Biochemist: The target is a LysM peptidoglycan-binding domain-containing protein from Mycolicibacterium, and its site poses a mixed problem. Greasy strand residues lie near a helix carrying several acids and an arginine. A binder must cover the first with nonpolar surface and answer the second with matched charge and hydrogen bonds. Our binder is a nanobody, numbered sequentially along its chain.

Target sequence: AGGVVGSDAVIPGWLAVVQVHTGESLQQVAQRVAPDAPVGDVVDRIRELNELDSVTLAAGQTLIAPVA

Starting nanobody: EVQLVESGGGLVQPGGSLRLSCTTSTSEIDKMKMGWYRQAPGKQRELVASIFPGDIITYADSMKGRFTISRDNARNTVFLEMNNLTTEDTAVYYCNAKDLGRYPSGPAYWGQGTQVTVSS

Predicted starting complex, target first:
């Protein structure tokens, strides 16, 4: 996955609880909640906020995410 | 560097309550993830509760309904209200802070812990 590297990348500062949709990957959640930010950075932020390790996402699971 | 000091631990009978406090050296806890963790003898440290910027709160499943995390930003203090305690809650409780005001986040900071002992 590619992300923007450099000081110009902006991840939203606002946090919210979001739900994982049926069949949705973490990358797809990231693109949905912060579509204008580098997807790789948003994925990493979500993992950090939720202390995810290698757990597969389940539909209906809630996550704390940076949202635009 | 952020310093954290836990207090409020002690000896309590089963069914009892305690309120833990975590006083911080920073005035910016509203921009941090604040958390309570605990470690019982011979066990791994486990998350108890977290409070995020915007007052988003999470609890470990086993603590739901018995524990309440809160914070007082004016006093730079985070609390853990513990009710209906059992002997399985006996552990050292640690306060944890992580600066979420930047990405990637800064390192996590830990207190020295406060002992909670639940014994009849």
């Amino acid at each position: 996955a590619g992300g923007v590297v450099g000081s110009d990348a902006v991840i939203p500062g606002w946090l919210a609880v979001v739900q994982v949709h049926t069949g949705e990957s973490l990358q797809q959640v990231a693109q949905r909640v912060a579509p204008d930010a580098p997807v790789g950075d948003v994925v990493d932020r979500i993992r950090e906020l939720n202390e995810l390790d290698s757990v597969t996402l389940a539909a209906g699971q809630t996550l704390i995410a940076p949202v635009a | 560097e952020v310093q954290l000091v836990e207090s409020g631990g002690g000896l309590v009978q089963p069914g009892g309550s305690l309120r833990l406090s975590c006083t911080t050296s920073t005035s910016e806890i509203d921009k941090m993830k604040m958390g309570w963790y605990r470690q019982a003898p011979g066990k791994q440290r486990e998350l108890v509760a977290s409070i995020f910027p915007g007052d988003i709160i999470t609890y470990a499943d086993s603590m739901k309904g018995r524990f309440t995390i809160s914070r007082d930003n004016a006093r730079n203090t985070v609390f853990l209200e513990m009710n209906n305690l059992t002997t399985e809650d006996t552990a050292v409780y640690y306060c944890n802070a992580k600066d979420l005001g930047r990405y990637p986040s800064g390192p996590a900071y830990w207190g020295q812990g406060t002992q909670v002992t639940v014994s009849s």

Structural biologist: One caution: every structure and every effect we discuss is a computer prediction, and no binding has been measured.

Biochemist: The starting design is the current lead. The first candidate changes lysine 98 to asparagine, in CDR3. What happens?

Structural biologist: It is predicted to bind much worse, so the lead stays. In the lead, Lys98 forms a salt bridge with the target's Glu48, on the helix. Asparagine is polar but uncharged, so the likely cost is that ionic pairing. The model does not place Asn98 reliably, so its own contacts are unknown.

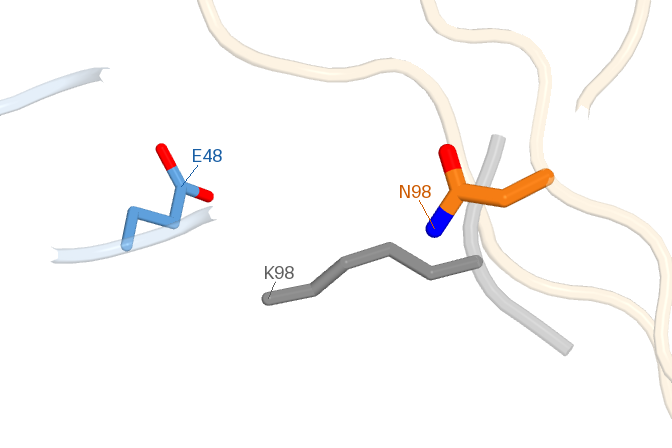
Close-up of lysine 98 to asparagine near the target's Glu48, with the old side chain in gray, the new one in orange and the target in blue. These views use one predicted model apiece and draw its polar contacts as dashes; some don't hold up in repeat predictions, and the text doesn't count them.

Biochemist: Now three substitutions together: proline 53 to phenylalanine in CDR2, with arginine 102 to serine and serine 105 to isoleucine in CDR3.

Structural biologist: Predicted affinity decreases, and none of the three is kept. Pro53 rests against the target's Leu15, the backbone of Arg102 hydrogen-bonds to the target's Arg45, and Ser105 hydrogen-bonds to Arg45 and Glu48. Isoleucine cannot make side-chain hydrogen bonds, which may contribute. The new side chains have no dependable placement, and the three effects cannot be separated.

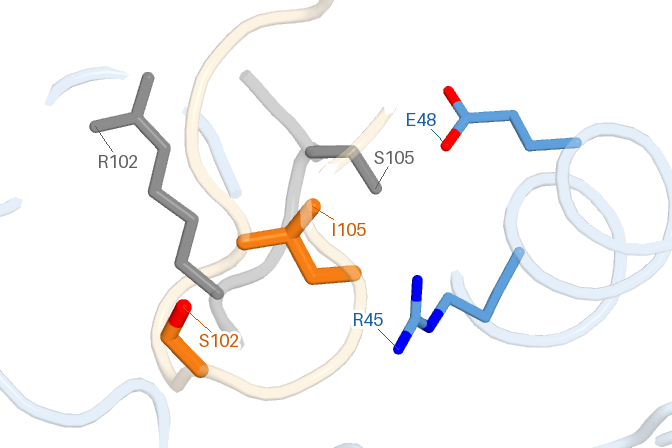
Close-up of serine 105 to isoleucine and arginine 102 to serine, with the target's Arg45 and Glu48.

Biochemist: What about phenylalanine 52 to tryptophan in CDR2, with leucine 100 to aspartate and serine 105 to lysine in CDR3?

Structural biologist: This candidate is expected to hurt binding badly, and the lead is unchanged. Phe52 covers the target's Leu15, Leu49 and Ile64. Leu100 lies against Arg45 and Leu49, and its backbone also hydrogen-bonds to Arg45. Putting a charged aspartate where leucine met Leu49 is a plausible part of the loss, but the model is unsure of all three new side chains, so the blame stays shared.

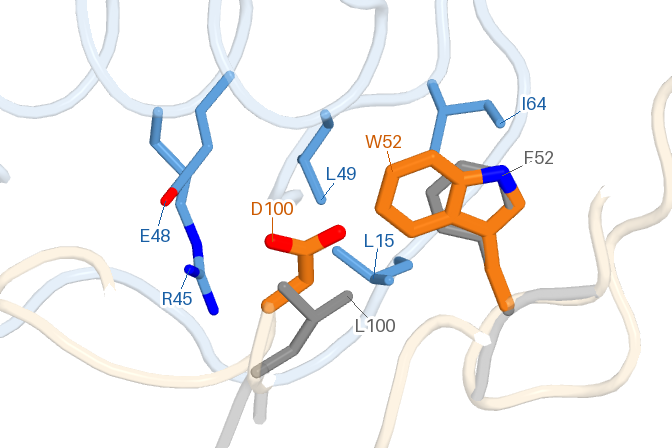
Close-up of phenylalanine 52 to tryptophan and leucine 100 to aspartate, laid onto the earlier design's pose, with the target's Leu15, Arg45, Glu48, Leu49 and Ile64.

Biochemist: The next candidate has one substitution, glycine 106 to threonine, in CDR3.

Structural biologist: Predicted affinity is essentially unchanged, so the lead stands. Neither Gly106 nor Thr106 holds a lasting contact with the target. Elsewhere, Tyr103 gains a hydrogen bond to the target's Asp44 and Thr58 settles on Ile64, while Pro53 loses Leu15. Those shifts may roughly cancel.

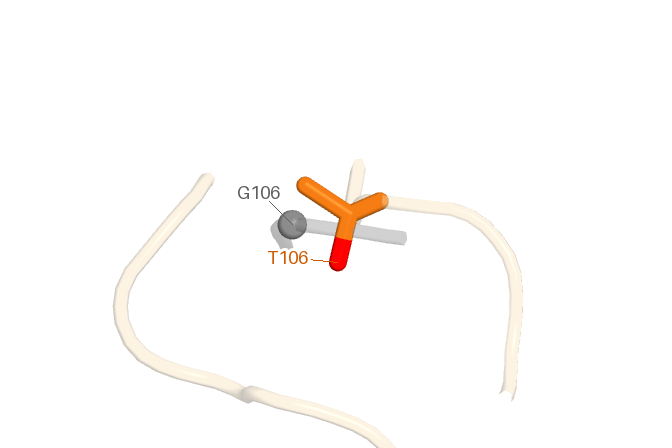
Close-up of glycine 106 to threonine, with no target residue close enough to be drawn.

Biochemist: And lysine 31 to phenylalanine, alone, in CDR1?

Structural biologist: Little or no change in binding is predicted, and the substitution is not adopted. Residue 31 has no steady contact with the target in either form, which fits a position outside the interface.

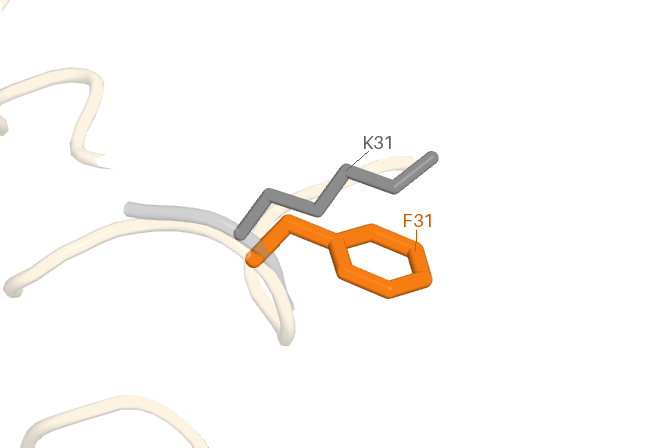
Close-up of lysine 31 to phenylalanine, with no target residue close enough to be drawn.

Biochemist: Consider lysine 33 to phenylalanine in CDR1, together with leucine 100 to isoleucine and tyrosine 103 to methionine in CDR3.

Structural biologist: It is predicted to bind worse than the lead, which remains in place. Lys33 forms a salt bridge with the target's Glu51, which phenylalanine cannot replace. Tyr103 packs against Ile11, Asp41 and Arg45, and its side chain hydrogen-bonds to the backbone of Asp41. Losing the lysine's charge is one likely cost, but the trio's shares are unresolved and the new contacts are too uncertain to read.

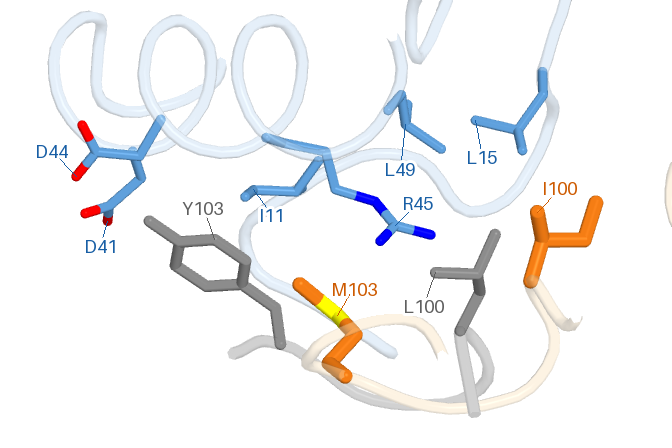
Close-up of tyrosine 103 to methionine and leucine 100 to isoleucine, with the target's Ile11, Leu15, Asp41, Asp44, Arg45 and Leu49.

Biochemist: Another trio: isoleucine 56 to leucine in CDR2, arginine 102 to tyrosine and tyrosine 103 to aspartate, both in CDR3.

Structural biologist: Predicted affinity is far lower, and the lead holds. Ile56 sits against the target's Leu15, Ala16 and Ile64; Arg102 offers its backbone to Arg45; Tyr103 works around Asp41. An aspartate at 103 would bring negative charge towards Asp41, so repulsion is a reasonable suspect. Without a reliable pose for the new residues, it remains only that.

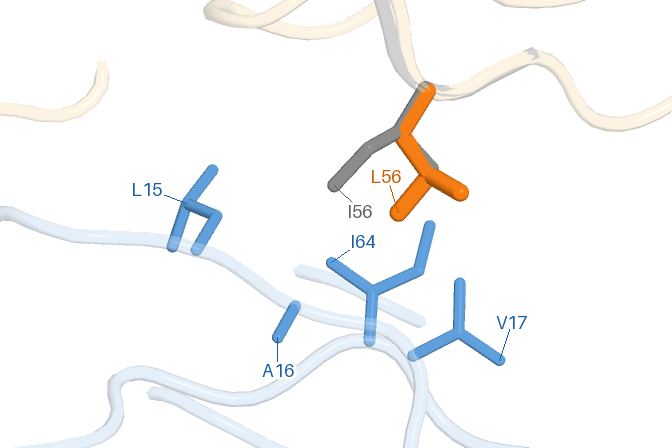
Close-up of isoleucine 56 to leucine, laid onto the earlier design's pose, with the target's Leu15, Ala16, Val17 and Ile64.

Biochemist: Next, proline 53 to leucine, tyrosine 103 to valine and serine 105 to alanine.

Structural biologist: This combination is expected to hurt, so nothing carries forward. Valine and alanine both lack the hydroxyl groups of the residues they replace. That could cost Tyr103's bond to the backbone of Asp41 and Ser105's bonds to Arg45 and Glu48. The modelled positions are too vague to confirm it, or to clear leucine at 53.

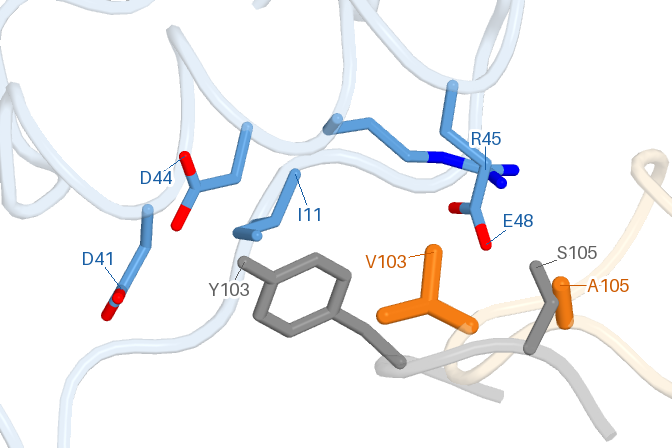
Close-up of tyrosine 103 to valine and serine 105 to alanine, with the target's Ile11, Asp41, Asp44, Arg45 and Glu48.

Biochemist: How does lysine 33 to arginine fare, combined with tyrosine 103 to methionine and serine 105 to proline?

Structural biologist: Predicted affinity decreases again, and the lead is kept. Arginine preserves the positive charge that Lys33 presents to Glu51, so charge at 33 alone does not rescue the candidate. Methionine cannot replace the tyrosine's hydroxyl, a possible cost at 103. The new contacts are not resolved with confidence, and the individual effects stay tangled.

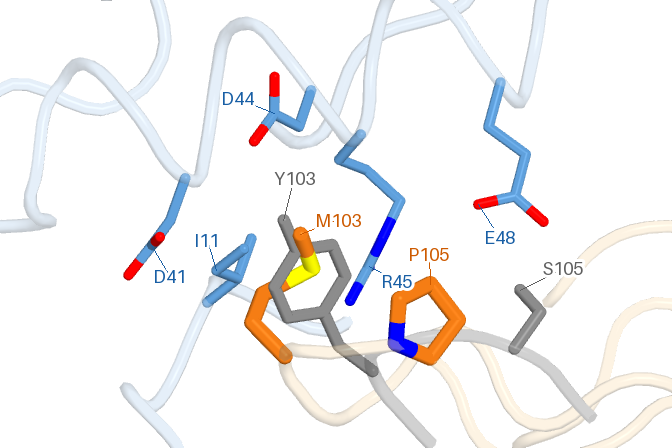
Close-up of tyrosine 103 to methionine and serine 105 to proline, with the target's Ile11, Asp41, Asp44, Arg45 and Glu48.

Biochemist: Here is lysine 31 to phenylalanine once more, now with phenylalanine 52 to tyrosine and glycine 54 to glutamine, both in CDR2.

Structural biologist: It is predicted to bind much better, and all three substitutions enter the current lead. Tyr52 still covers Leu49 and Ile64, gives up its packing on Leu15, and hydrogen-bonds to the backbone of Leu49. Gln54, where glycine made no lasting contact, now packs on the target's Trp14 and Leu15 and bonds to the backbone of Leu15. These added polar contacts beside nonpolar surface probably help. Phe31 still touches nothing steadily and was neutral alone, so the gain more likely lies with 52, 54 or both. It comes despite the loss of the Lys98 salt bridge to Glu48.

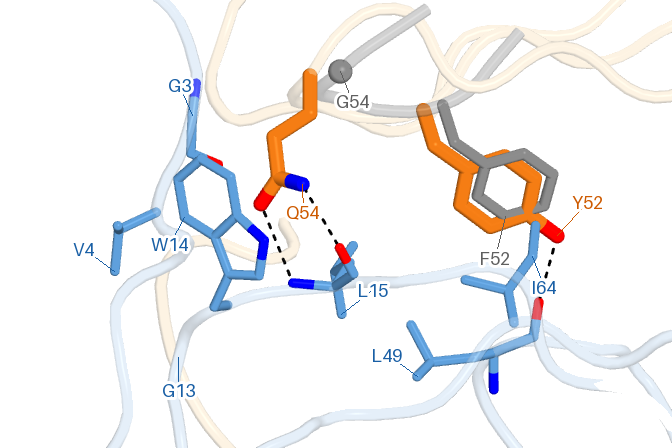
Close-up of phenylalanine 52 to tyrosine and glycine 54 to glutamine, with the target's Trp14, Leu15, Leu49 and Ile64 among the residues drawn.

Biochemist: From that lead, take phenylalanine 31 to arginine, glutamine 54 to asparagine and threonine 58 to isoleucine.

Structural biologist: Predicted affinity drops sharply, and the lead is unchanged. Asn54 keeps the bond to the backbone of Leu15 and the packing on Trp14, but loses its packing on Leu15, perhaps because it is shorter. Arg31 makes no steady contact, and Ile58 touches Ile64 only marginally, as threonine did. Tyr103 also loses its bond to Asp41's backbone. These modest changes do not fully explain so large a drop.

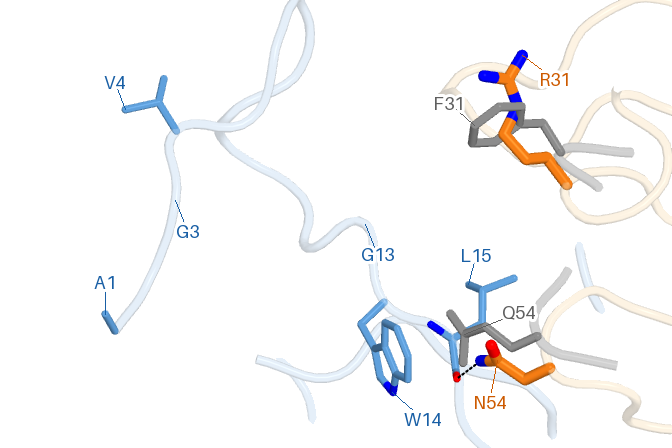
Close-up of glutamine 54 to asparagine and phenylalanine 31 to arginine, with the target's Trp14 and Leu15 among the residues drawn.

Biochemist: And glutamine 54 to histidine with leucine 100 to methionine and proline 104 to lysine?

Structural biologist: A much weaker binder is predicted, so the lead remains. Gln54 has its contacts with Trp14 and Leu15 to lose, and Leu100 its packing on Leu49. Pro104 only grazes Glu48. A lysine there might be expected to suit that acid, yet the candidate gains nothing overall. The contacts offer no firm explanation, since none of the new side chains is placed reliably.

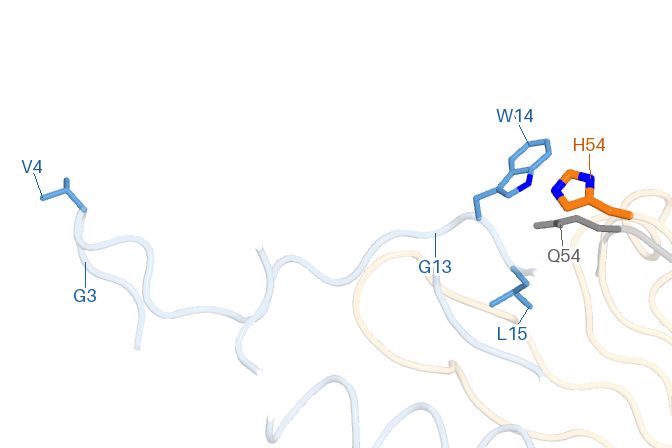
Close-up of glutamine 54 to histidine, with the target's Trp14 and Leu15 among the residues drawn.

Biochemist: A single substitution now: serine 105 to arginine.

Structural biologist: It is predicted to bind worse, and Ser105 stays. In the lead, serine hydrogen-bonds to Arg45 and Glu48 through its side chain and to Glu48 through its backbone. Arg105 retains only a marginal contact with Glu48. Lys98 recovers its salt bridge to Glu48, but that does not make up the difference. Placing another positive charge near the target's Arg45 is a likely handicap.

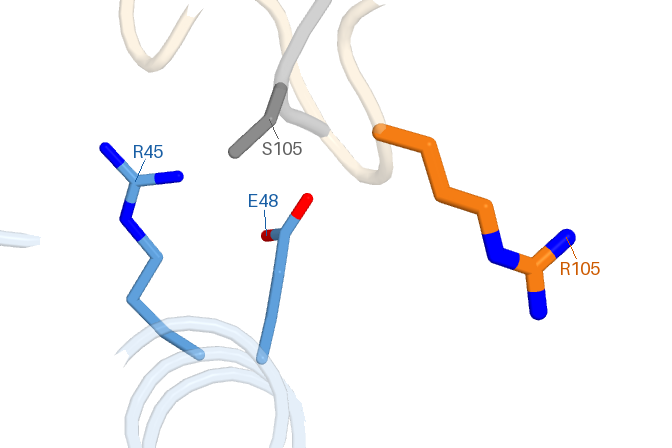
Close-up of serine 105 to arginine, with the target's Arg45 and Glu48.

Biochemist: Same position, opposite size: serine 105 to glycine.

Structural biologist: Predicted affinity increases, and Gly105 joins the current lead. The side-chain bonds to Arg45 and Glu48 disappear, but the backbone bond to Glu48 survives. Lys98 regains its salt bridge to Glu48, Tyr52 regains Leu15, and Gly101's backbone bonds to Arg45 in place of those of Leu100 and Arg102. Glycine's small size may let the loop settle better, though the contact tally is mixed.

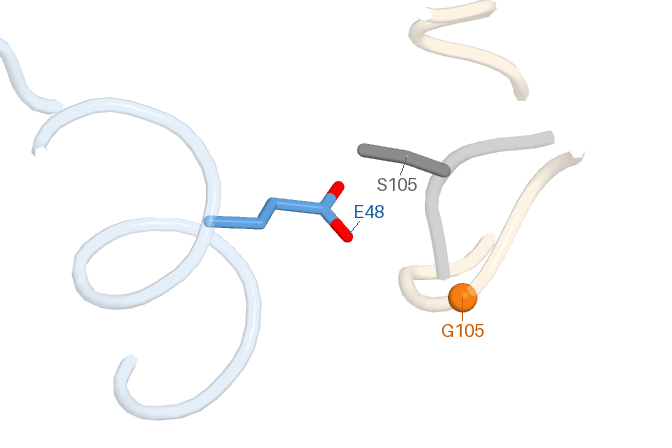
Close-up of serine 105 to glycine, with the old binder laid onto the new pose and the target's Glu48 drawn.

Biochemist: Now tyrosine 52 to phenylalanine, glycine 105 to serine and glycine 106 to serine.

Structural biologist: This is expected to hurt severely, and the lead stands. Phe52 still covers Leu15 and Ile64 but loses Leu49, including the bond to its backbone. Ser105 recovers its side-chain bonds to Arg45 and Glu48, while Lys98 loses its salt bridge. The missing tyrosine hydroxyl is a plausible contributor, though three changes share the result.

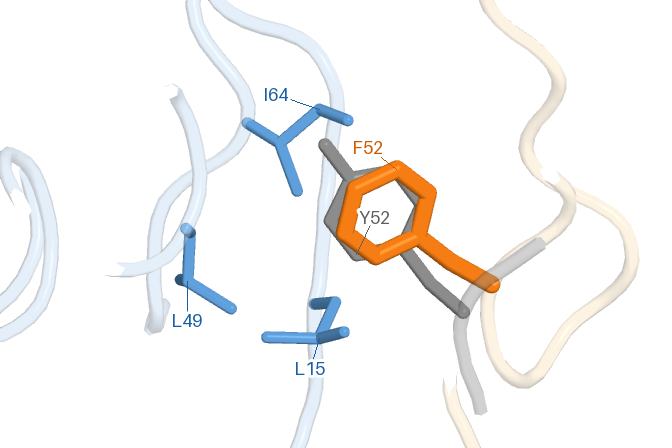
Close-up of tyrosine 52 to phenylalanine, with the target's Leu15, Leu49 and Ile64.

Biochemist: What of methionine 32 to tyrosine in CDR1, with tyrosine 103 to serine and glycine 106 to threonine?

Structural biologist: Predicted affinity is much lower, so all three are dropped. In this lead, Tyr103 bonds to Arg45 through its backbone; Ser103 makes no steady contact. Tyr52 also loses Leu15. Residue 32 touches nothing steadily in either form, and threonine 106 was neutral alone in the starting design. Suspicion therefore falls on the small serine at 103, without proof.

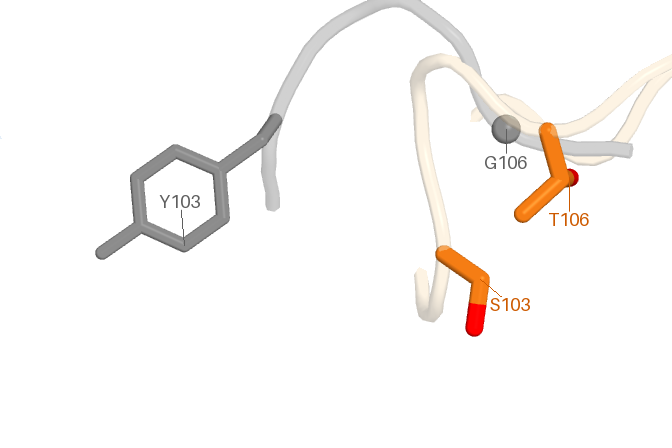
Close-up of tyrosine 103 to serine and glycine 106 to threonine, with the old binder laid onto the new pose and no target residue close enough to be drawn.

Biochemist: Try tyrosine 52 to phenylalanine and glutamine 54 to glycine, plus alanine 108 to aspartate in CDR3.

Structural biologist: Far weaker binding is predicted, and the lead is retained. Two of these substitutions restore starting residues, removing side-chain groups that bond to the backbones of Leu49 and Leu15. That loss probably matters. Ala108 has no steady contact, but aspartate's effect there is untested alone, and the new pose is not dependable.

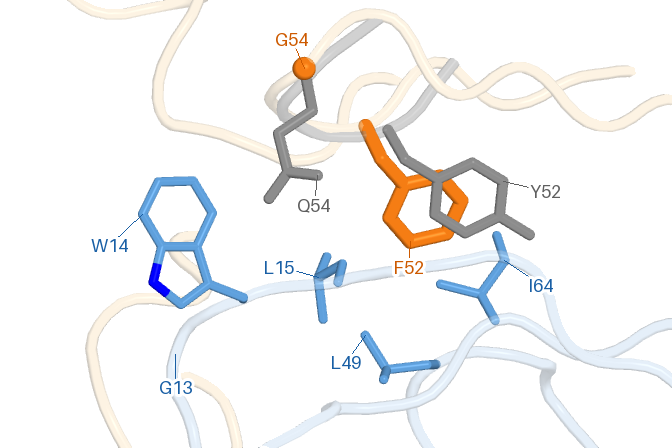
Close-up of tyrosine 52 to phenylalanine and glutamine 54 to glycine, with the target's Gly13, Trp14, Leu15, Leu49 and Ile64.

Biochemist: And lysine 33 to asparagine, by itself?

Structural biologist: It is predicted to bind far worse, so Lys33 stays. That lysine packs on Leu49 and forms a salt bridge with Glu51. Asparagine is shorter and uncharged, so it probably gives up the ionic contact, although its modelled placement is unreliable.

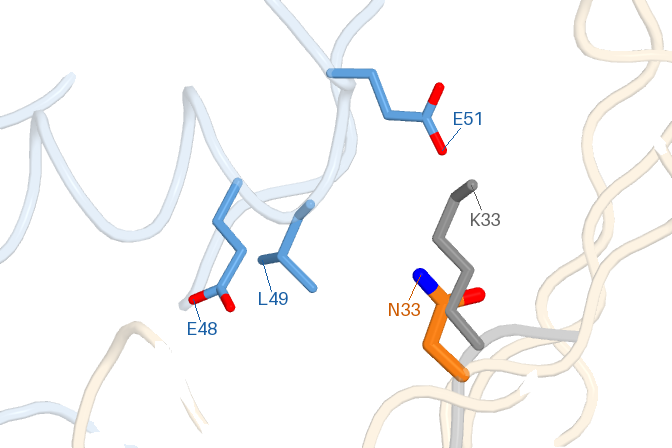
Close-up of lysine 33 to asparagine, with the target's Glu48, Leu49 and Glu51.

Biochemist: Which design finishes as the overall best?

Structural biologist: The one carrying phenylalanine 31, tyrosine 52, glutamine 54 and glycine 105. Its predicted affinity is much higher than the starting design's, and its modelled interface earns moderate confidence.

Final nanobody: EVQLVESGGGLVQPGGSLRLSCTTSTSEIDFMKMGWYRQAPGKQRELVASIYPQDIITYADSMKGRFTISRDNARNTVFLEMNNLTTEDTAVYYCNAKDLGRYPGGPAYWGQGTQVTVSS

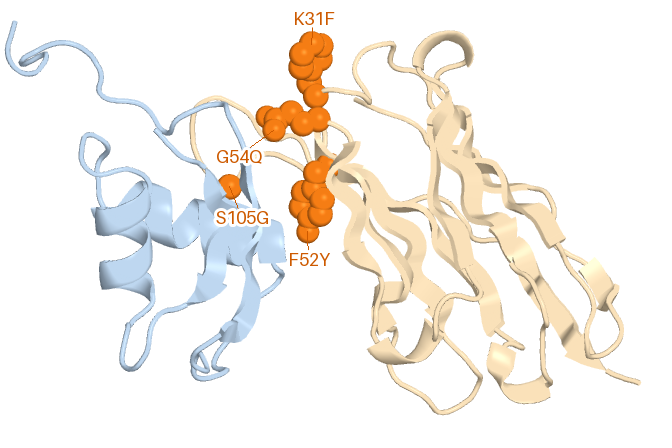
The whole final complex, with the target in pale blue, the binder in pale orange and the side chains that differ from the start as orange spheres.

Biochemist: So what does this target want from a binder?

Structural biologist: The predictions favor positive charge facing the acids: Lys98 for Glu48 and Lys33 for Glu51. Asparagine alone is costly at either position; arginine at 33 was tried only in a losing combination, so it remains unresolved. In CDR2, they favor side chains that combine nonpolar cover with a hydrogen bond: Tyr52 over Leu49 and Ile64, and Gln54 beside Trp14 and Leu15. Every alternative tried from that pair scores lower, but always in company.

Biochemist: And CDR3?

Structural biologist: Keep Gly105, the position with the clearest size preference: glycine improves on serine, while arginine does worse. Leu100 and Tyr103 are best left alone, since every combination replacing either is predicted to lose, though none isolates them. Pro53 and Ile56 add nonpolar cover around Leu15, with the same caveat. Positions 31 and 106 tolerated the single changes tried in the starting design, so they offer little leverage. Above all, avoid removing the lysines' charge, or trading Tyr52 and Gln54 for residues that lose their paired contacts.